# A nanobody against a helical face of an HPt domain

The site on this HPt domain-containing protein from Cyclobacteriaceae poses a problem of mixed chemistry. Aromatic and aliphatic side chains lie close to charged ones, so a binder must cover nonpolar surface without leaving buried polar groups unpaired. All structures here are modeled, and every effect on binding is a prediction drawn from them rather than a measurement.

Target sequence: MFKYLDREKIFHFFEEEEMVSEMLGLILATNIRELKNLKSIYDSGDYERLRKTCHKSKPTMLYLGSTYLRDELEQVERNIPEKFEDLYPPFLDKIAELEAEIGDFLREISNE

Starting nanobody: DVQLVESGGGLVQPGGSLRLSCAASGRTFSTSSMGWFRQAPGKAREFVVAINWRGRTKDAVSLEGRFTISRDNAKNTVYLQINSLRPEDTAVYYCASTQFAIGVYIFGEEDFAYWGQGTLVTVSS

In silico complex, binder last:
Amino acid sequence: MFKYLDREKIFHFFEEEEMVSEMLGLILATNIRELKNLKSIYDSGDYERLRKTCHKSKPTMLYLGSTYLRDELEQVERNIPEKFEDLYPPFLDKIAELEAEIGDFLREISNE
Amino acid sequence: DVQLVESGGGLVQPGGSLRLSCAASGRTFSTSSMGWFRQAPGKAREFVVAINWRGRTKDAVSLEGRFTISRDNAKNTVYLQINSLRPEDTAVYYCASTQFAIGVYIFGEEDFAYWGQGTLVTVSS
């Protein structure tokens, strides 16, 4: 069973298995990759870009079935720049777990 | 990234019709959901109509079916047909695109990652 992903929600939003597979792959290549690189944006001082990058990925967490991660990301976003360095490392750990779950889910549906 | 450019706005008389266009560029157009929003002077931006990647549409119920969206994937273009124009339809109309191919079940502003500059429609009473 998945900690973050919800199969029912994923199929609700993306519908067909082929589209689910394609969209989860795109989420890995875009939103997940971007969220793993937030520290570099923070270090550059471009906080507006950092906020926009966080904002863009909030709906994606809901499509994956994780209100929890959507809310965690909102807390990171709302606290740029003052609390970012405190909030981001534990969030990044959860994103790594989510990334692994997406990989497992993709393998599960491709082996059928 | 997706870039969106609206056109076709202008001045029209009440009861008239207008067709807006939205030219999209970027690799995700054919699998993106597309929508139109509008913002009247002094009001919040509001949802008008959206179309998903399969061509399925959803419109705002309060607009009484006067707004019709269509898409032409070969031209990377989305259209908004506005009929029976009323003075309260005066607004800046925005084209918007989602990041992913999602159904038409949720179309709040947060679902749309890319936005055009807007095109002004004025309905003179």

Residues are numbered sequentially along each chain, not by an antibody scheme. The nanobody initially engages the site mainly through CDR3, with help from CDR2. Each round edits the template, the best binder so far, and is compared with it.

## The nonpolar face

Round 1 introduces Ala101Gly and Asp111Leu in CDR3, and predicted affinity rises greatly. Asp111 offers a hydrogen bond to target Tyr63, whereas leucine lies against target Phe13, Leu62 and Tyr63 and bonds to that tyrosine through its backbone. Gly101 gives up alanine's contacts with target Met19 and Met23. Replacing a charge with hydrocarbon in nonpolar surroundings plausibly explains the gain, although neither edit is isolated. This variant becomes the template.

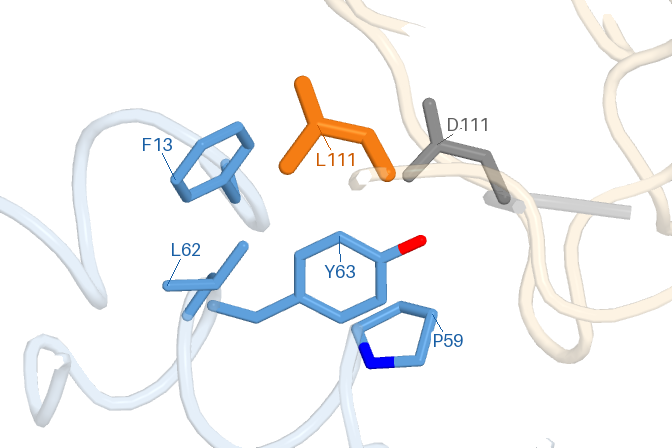
Asp111Leu beside target Phe13, Pro59, Leu62 and Tyr63, with the old side chain gray, the new one orange and target residues blue. The close-ups each come from a single predicted structure, whose polar contacts are dashed; some don't hold up in repeat predictions, and the text doesn't count them.

In round 2, Phe100Val with Ile102Trp comes out far behind in predicted affinity. In the template, Phe100 touches target Met23, Ile27, Thr60 and Tyr63, and Ile102 meets target Phe13, Phe14 and Tyr63. The variant cannot be placed reliably; valine may underfill one space while tryptophan crowds the other.

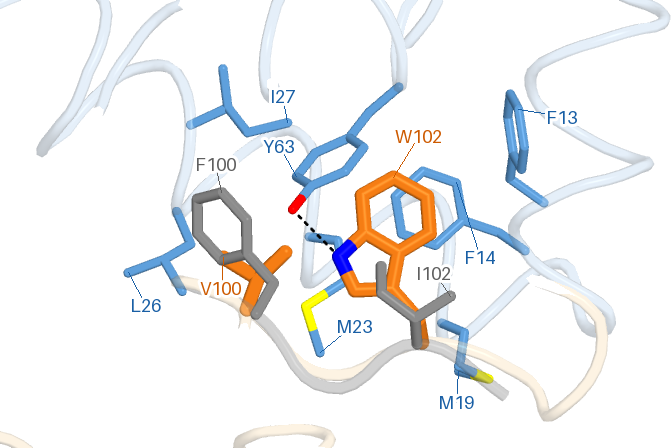
Phe100Val and Ile102Trp near target Phe13, Phe14, Met23, Ile27 and Tyr63.

Round 3 combines Trp53Phe, Gly101Leu and Tyr114Arg, and the prediction is, in short, much worse. No dependable pose emerges. Trp53 of CDR2 normally covers target Met19, Gly101 grazes target Phe14, and Tyr114 rests on target Lys56. Leucine may lack room, and arginine could repel the lysine.

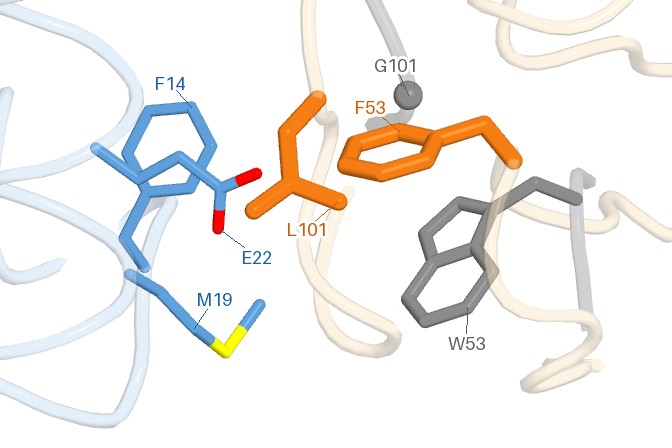
Gly101Leu and Trp53Phe near target Phe14, Met19 and Glu22.

## The polar rim and the CDR3 tip

The Gln99Glu, Tyr105Arg and Phe112Tyr variant of round 4 is predicted to engage the target more strongly than the template. Position 99 trades a hydrogen bond with target Asn31 for a salt bridge to target Lys56. Arg105 lies along target His12 and hydrogen-bonds to its backbone, where tyrosine has no steady partner. Position 112 still only brushes target Pro59, so the new polar pairings are the likelier cause. All three edits carry forward.

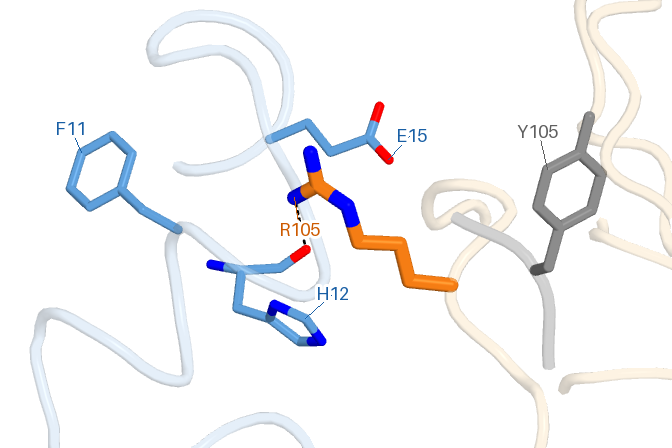
Tyr105Arg beside target Phe11, His12 and Glu15.

Round 5 brings Gly103Leu, Arg105Lys and Ala113Arg, which sharply lower predicted affinity and leave the pose uncertain. The template's Gly103 makes a backbone-to-backbone hydrogen bond with target Phe13, a close approach that a side chain could disturb. Lysine may not reproduce arginine's hold on target His12, and Arg113 puts positive charge where alanine touches target Lys56.

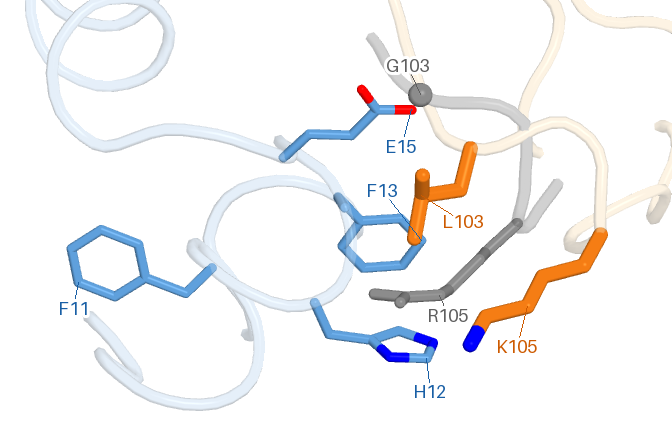
Gly103Leu and Arg105Lys near target Phe11, His12, Phe13 and Glu15.

In round 6, Arg56Lys, Ile102Asn and Glu110Pro together fall far behind in computed affinity. Binder position 56 keeps its salt bridge to target Glu15, and position 110 still touches target Leu62. Asn102, however, leaves target Phe14 and Tyr63 for Met19, suggesting that a polar amide suits this aromatic patch poorly. Binder Arg105 also loses its hydrogen bond.

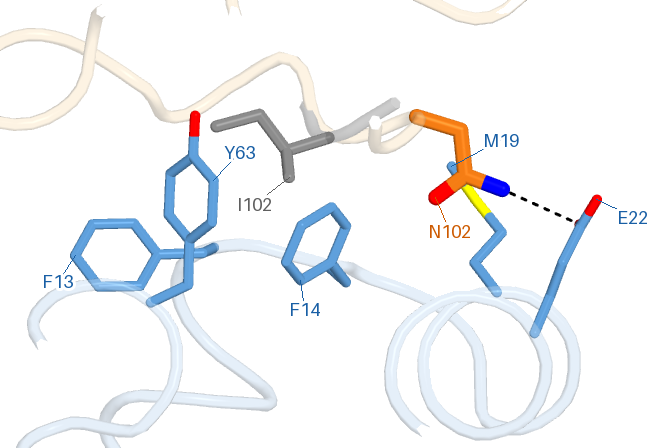
Ile102Asn among target Phe13, Phe14, Met19, Glu22 and Tyr63.

Round 7 pairs Glu110Asp with Leu111Met, and the predicted result is, in a word, worse. Both positions keep their partners, target Leu62 for 110 and target Phe13, Leu62 and Tyr63 for 111, so the contacts do not explain the decline.

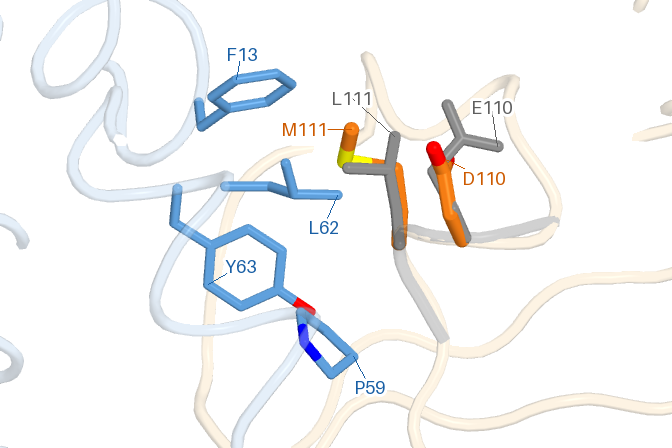
Leu111Met and Glu110Asp beside target Phe13, Pro59, Leu62 and Tyr63.

With Gly101Ser, Ile102Pro and Glu109Pro, the round 8 variant is expected to bind more strongly than the template. Ser101 settles against target Met23, which glycine only skims. Pro102 keeps isoleucine's contacts with target Phe14 and Tyr63 and adds Phe13, while binder Phe100 now reaches target Phe14. Position 109 has no steady target contact in either form, though the prolines may stiffen the loop. This becomes the template.

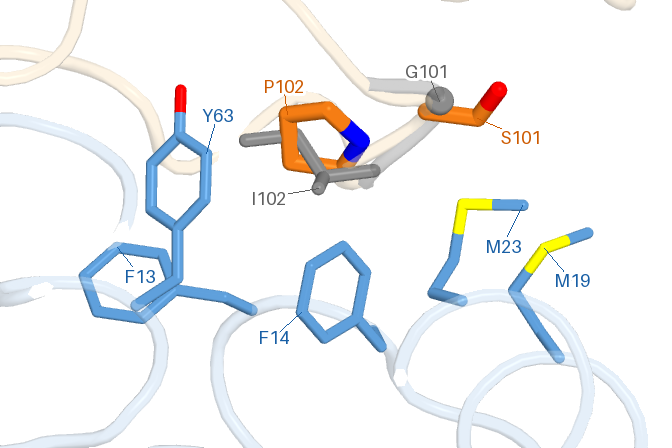
Ile102Pro and Gly101Ser among target Phe13, Phe14, Met19, Met23 and Tyr63.

Round 9 tests Thr98Ser, Glu99Leu and Pro102Gly, and modeled affinity drops steeply. Leu99 still touches target Lys56 but cannot form the salt bridge, and Gly102 loses proline's close fit to target Phe13, Phe14 and Tyr63. The backbone bond to target Phe13 passes from binder Gly103 to Val104, suggesting a rearranged loop. Closer contact between Ser98 and target Tyr63 apparently does not compensate.

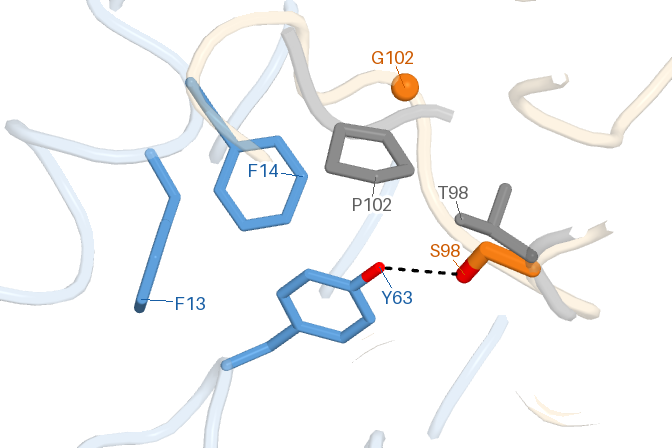
Pro102Gly and Thr98Ser near target Phe13, Phe14 and Tyr63.

## Around target Pro59, Thr60 and Tyr63

In round 10, the predicted affinity of Arg105Leu, Leu111Val and Tyr112Leu trails the template's by a wide margin. Leu105 abandons target His12, and the shorter Val111 touches target Pro59 instead of Phe13, Leu62 and Tyr63. The pose shifts: Leu112 gains a backbone bond to target His55, but binder Glu99 ends up near the like-charged target Glu34.

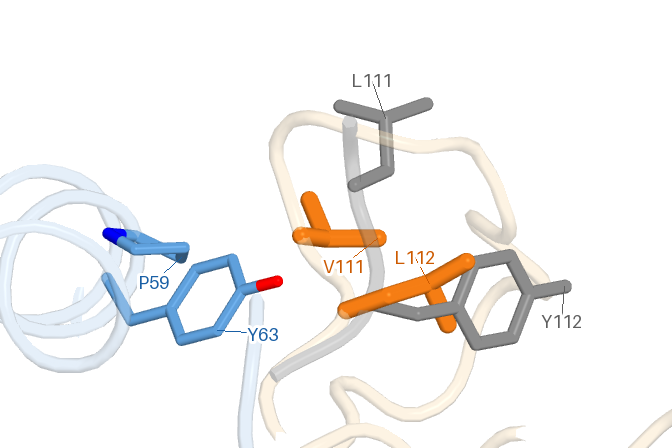
Leu111Val and Tyr112Leu near target Pro59 and Tyr63, with the old binder laid onto the new pose.

Round 11 makes Pro109Glu, Leu111Asp and Tyr112Phe, and the forecast is far worse. All three restore starting residues. Positions 109 and 112 have little target contact either way, but Asp111 loses leucine's partners and merely grazes target Pro59. Binder Phe100 also lets go of target Phe14 and Thr60. The pattern suggests that Leu111 anchors the loop.

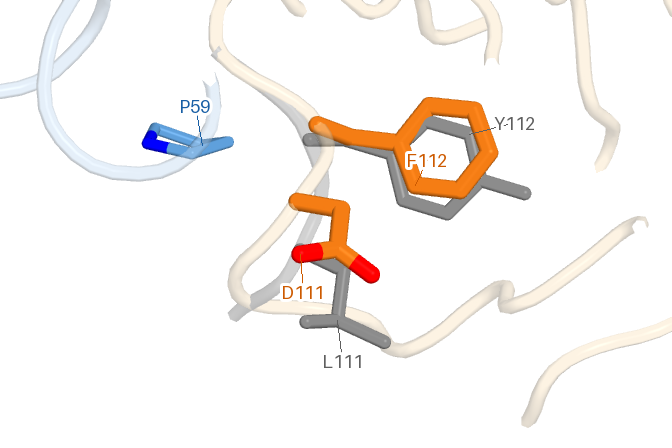
Leu111Asp and Tyr112Phe near target Pro59, with the old binder laid onto the new pose.

The round 12 variant, Phe100Trp with Glu110Met and Ala113Asn, is predicted to engage the target much less strongly. Trp100 reaches target Thr30 and hydrogen-bonds to Asn31 but forfeits Phe14, Ile27 and Thr60, so the larger ring may fit less well. Met110 retains target Leu62, and Asn113 bonds to the backbone of target Lys56. Added hydrogen bonds seem not to offset the lost packing.

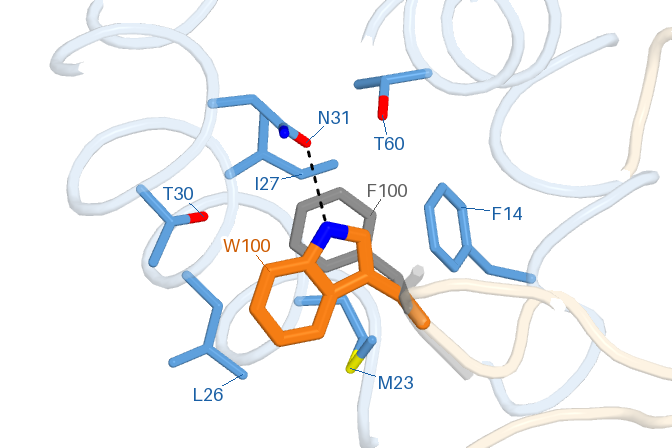
Phe100Trp among target Phe14, Met23, Leu26, Ile27, Thr30, Asn31 and Thr60.

Round 13 applies Phe100Met, Ser101Thr and Leu111Thr, greatly lowering computed affinity. Met100 keeps target Leu26 and Ile27 and picks up Tyr63, but loses Phe14, Met23, Asn31 and Thr60. Thr101 stays on target Met23, while Thr111 no longer reaches target Leu62. Reduced nonpolar coverage is a likely cause.

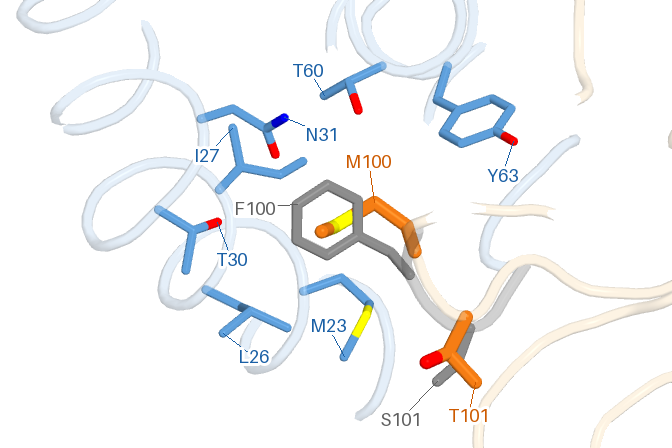
Phe100Met and Ser101Thr near target Met23, Leu26, Ile27, Thr60 and Tyr63.

In round 14, Arg56Asn, Phe100Ser and Val104Lys come out far behind in the prediction, with no trustworthy pose. Asparagine cannot keep arginine's salt bridge to target Glu15, and serine probably leaves phenylalanine's pocket largely empty. The template's Val104 only skims that same glutamate, so the lysine's role is unclear.

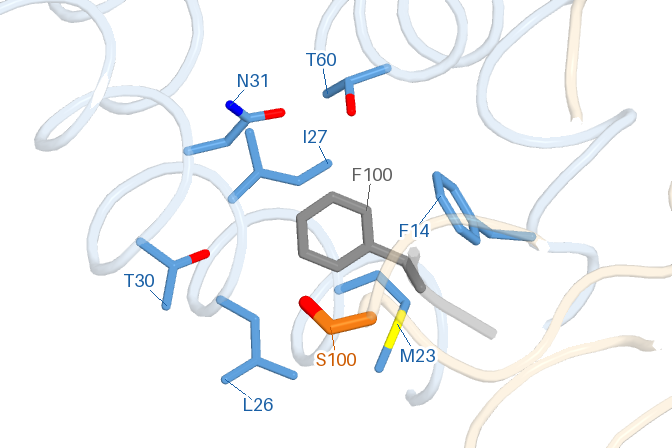
Phe100Ser near target Phe14, Met23, Leu26, Ile27 and Thr60, with the variant laid onto the template's pose.

## Around target Phe13 and Met19

Round 15 joins Gly103Ile, Leu111Asp and Tyr114Asp, and predicted binding is much worse, again without a credible pose. The edits alter the backbone partner of target Phe13, put charge at the position facing target Leu62 and Tyr63, and remove the ring resting on target Lys56. Any of these could be responsible.

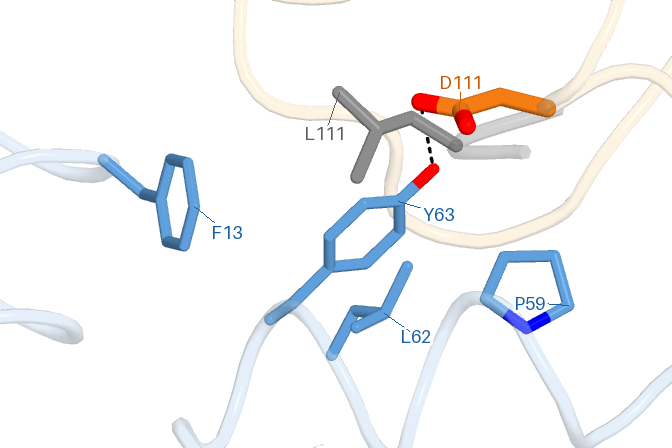
Leu111Asp beside target Phe13, Pro59, Leu62 and Tyr63.

With Ser33Ala, Trp53Arg and Tyr112Val, the round 16 variant is expected to bind far more weakly. Arg53 forms a salt bridge with target Glu22 and touches Met23, but no longer covers Met19, and binder Ser101 loses target Met23. Position 33 in CDR1 stays off the target, and position 112 remains marginal. An exposed ion pair may be a poor exchange for tryptophan's packing.

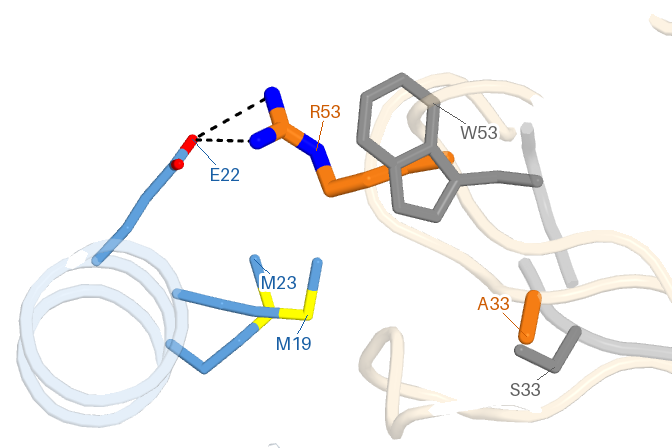
Trp53Arg and Ser33Ala with target Met19, Glu22 and Met23.

Round 17 introduces Ser101Arg, Gly103Tyr and Leu111Thr, and predicted affinity falls markedly. Arg101 pairs with target Glu22, and Tyr103 preserves the backbone bond to target Phe13. Thr111 keeps only its backbone bond to target Tyr63, however, and the salt bridges from binder Arg56 and Glu99 disappear. The bulkier residues may displace the loop.

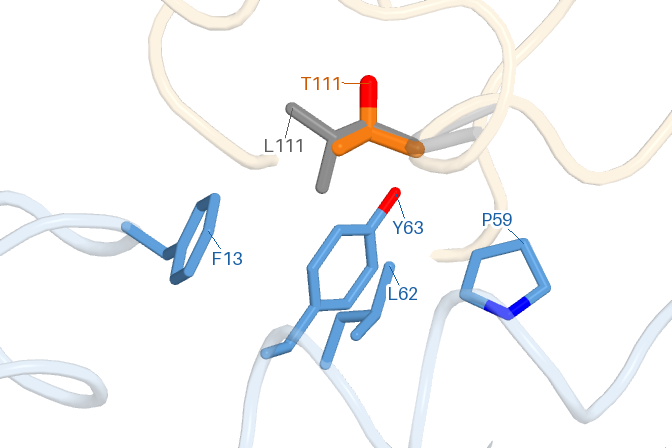
Leu111Thr beside target Phe13, Pro59, Leu62 and Tyr63.

In round 18, Pro102Glu with Tyr114Trp lags far behind in modeled affinity, and its placement is unreliable. Glutamate brings charge to where proline meets target Phe13, Phe14 and Tyr63, which is probably costly. Tryptophan's effect beside target Lys56 cannot be separated out.

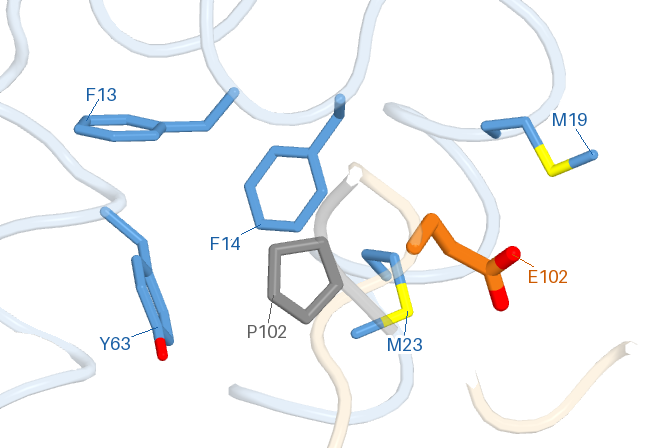
Pro102Glu among target Phe13, Phe14, Met19, Met23 and Tyr63.

## The assembled interface

The best design is the round 8 template, with a confidently modeled interface and far stronger predicted binding than the start. It carries Gln99Glu, Ala101Ser, Ile102Pro, Tyr105Arg, Glu109Pro, Asp111Leu and Phe112Tyr.

Final nanobody: DVQLVESGGGLVQPGGSLRLSCAASGRTFSTSSMGWFRQAPGKAREFVVAINWRGRTKDAVSLEGRFTISRDNAKNTVYLQINSLRPEDTAVYYCASTEFSPGVRIFGPELYAYWGQGTLVTVSS

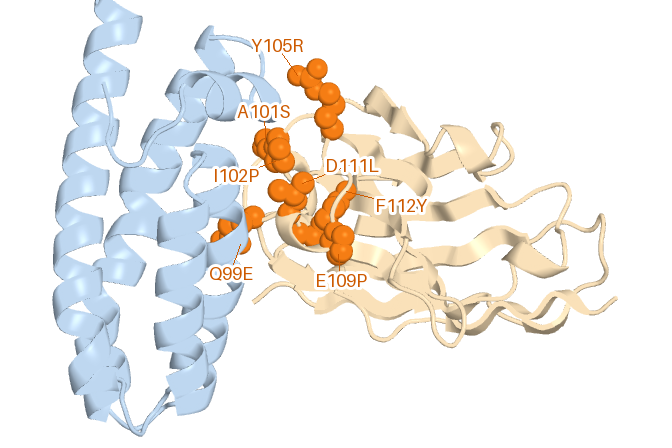
The final complex, with the target pale blue, the binder pale orange and side chains that differ from the start as orange spheres.

Because edits always come in groups, preferences at single positions are inferences. The predictions favor a nonpolar CDR3 core: phenylalanine at 100 against target Met23, Leu26 and Ile27, proline at 102 among the target's aromatic rings, and leucine at 111 across target Phe13, Leu62 and Tyr63. They favor small residues between these, serine at 101 and glycine at 103, with binder Trp53 covering target Met19 and binder Tyr114 on target Lys56. At the rim, they favor binder Glu99 opposite target Lys56, binder Arg56 opposite target Glu15, and binder Arg105 on target His12.

The predictions argue against resizing Phe100, placing polar or charged side chains at 102 or 111, adding bulk at 101 or 103, and bringing positive charge near target Lys56. New polar bonds appear to offer little when they come at the expense of the nonpolar fit.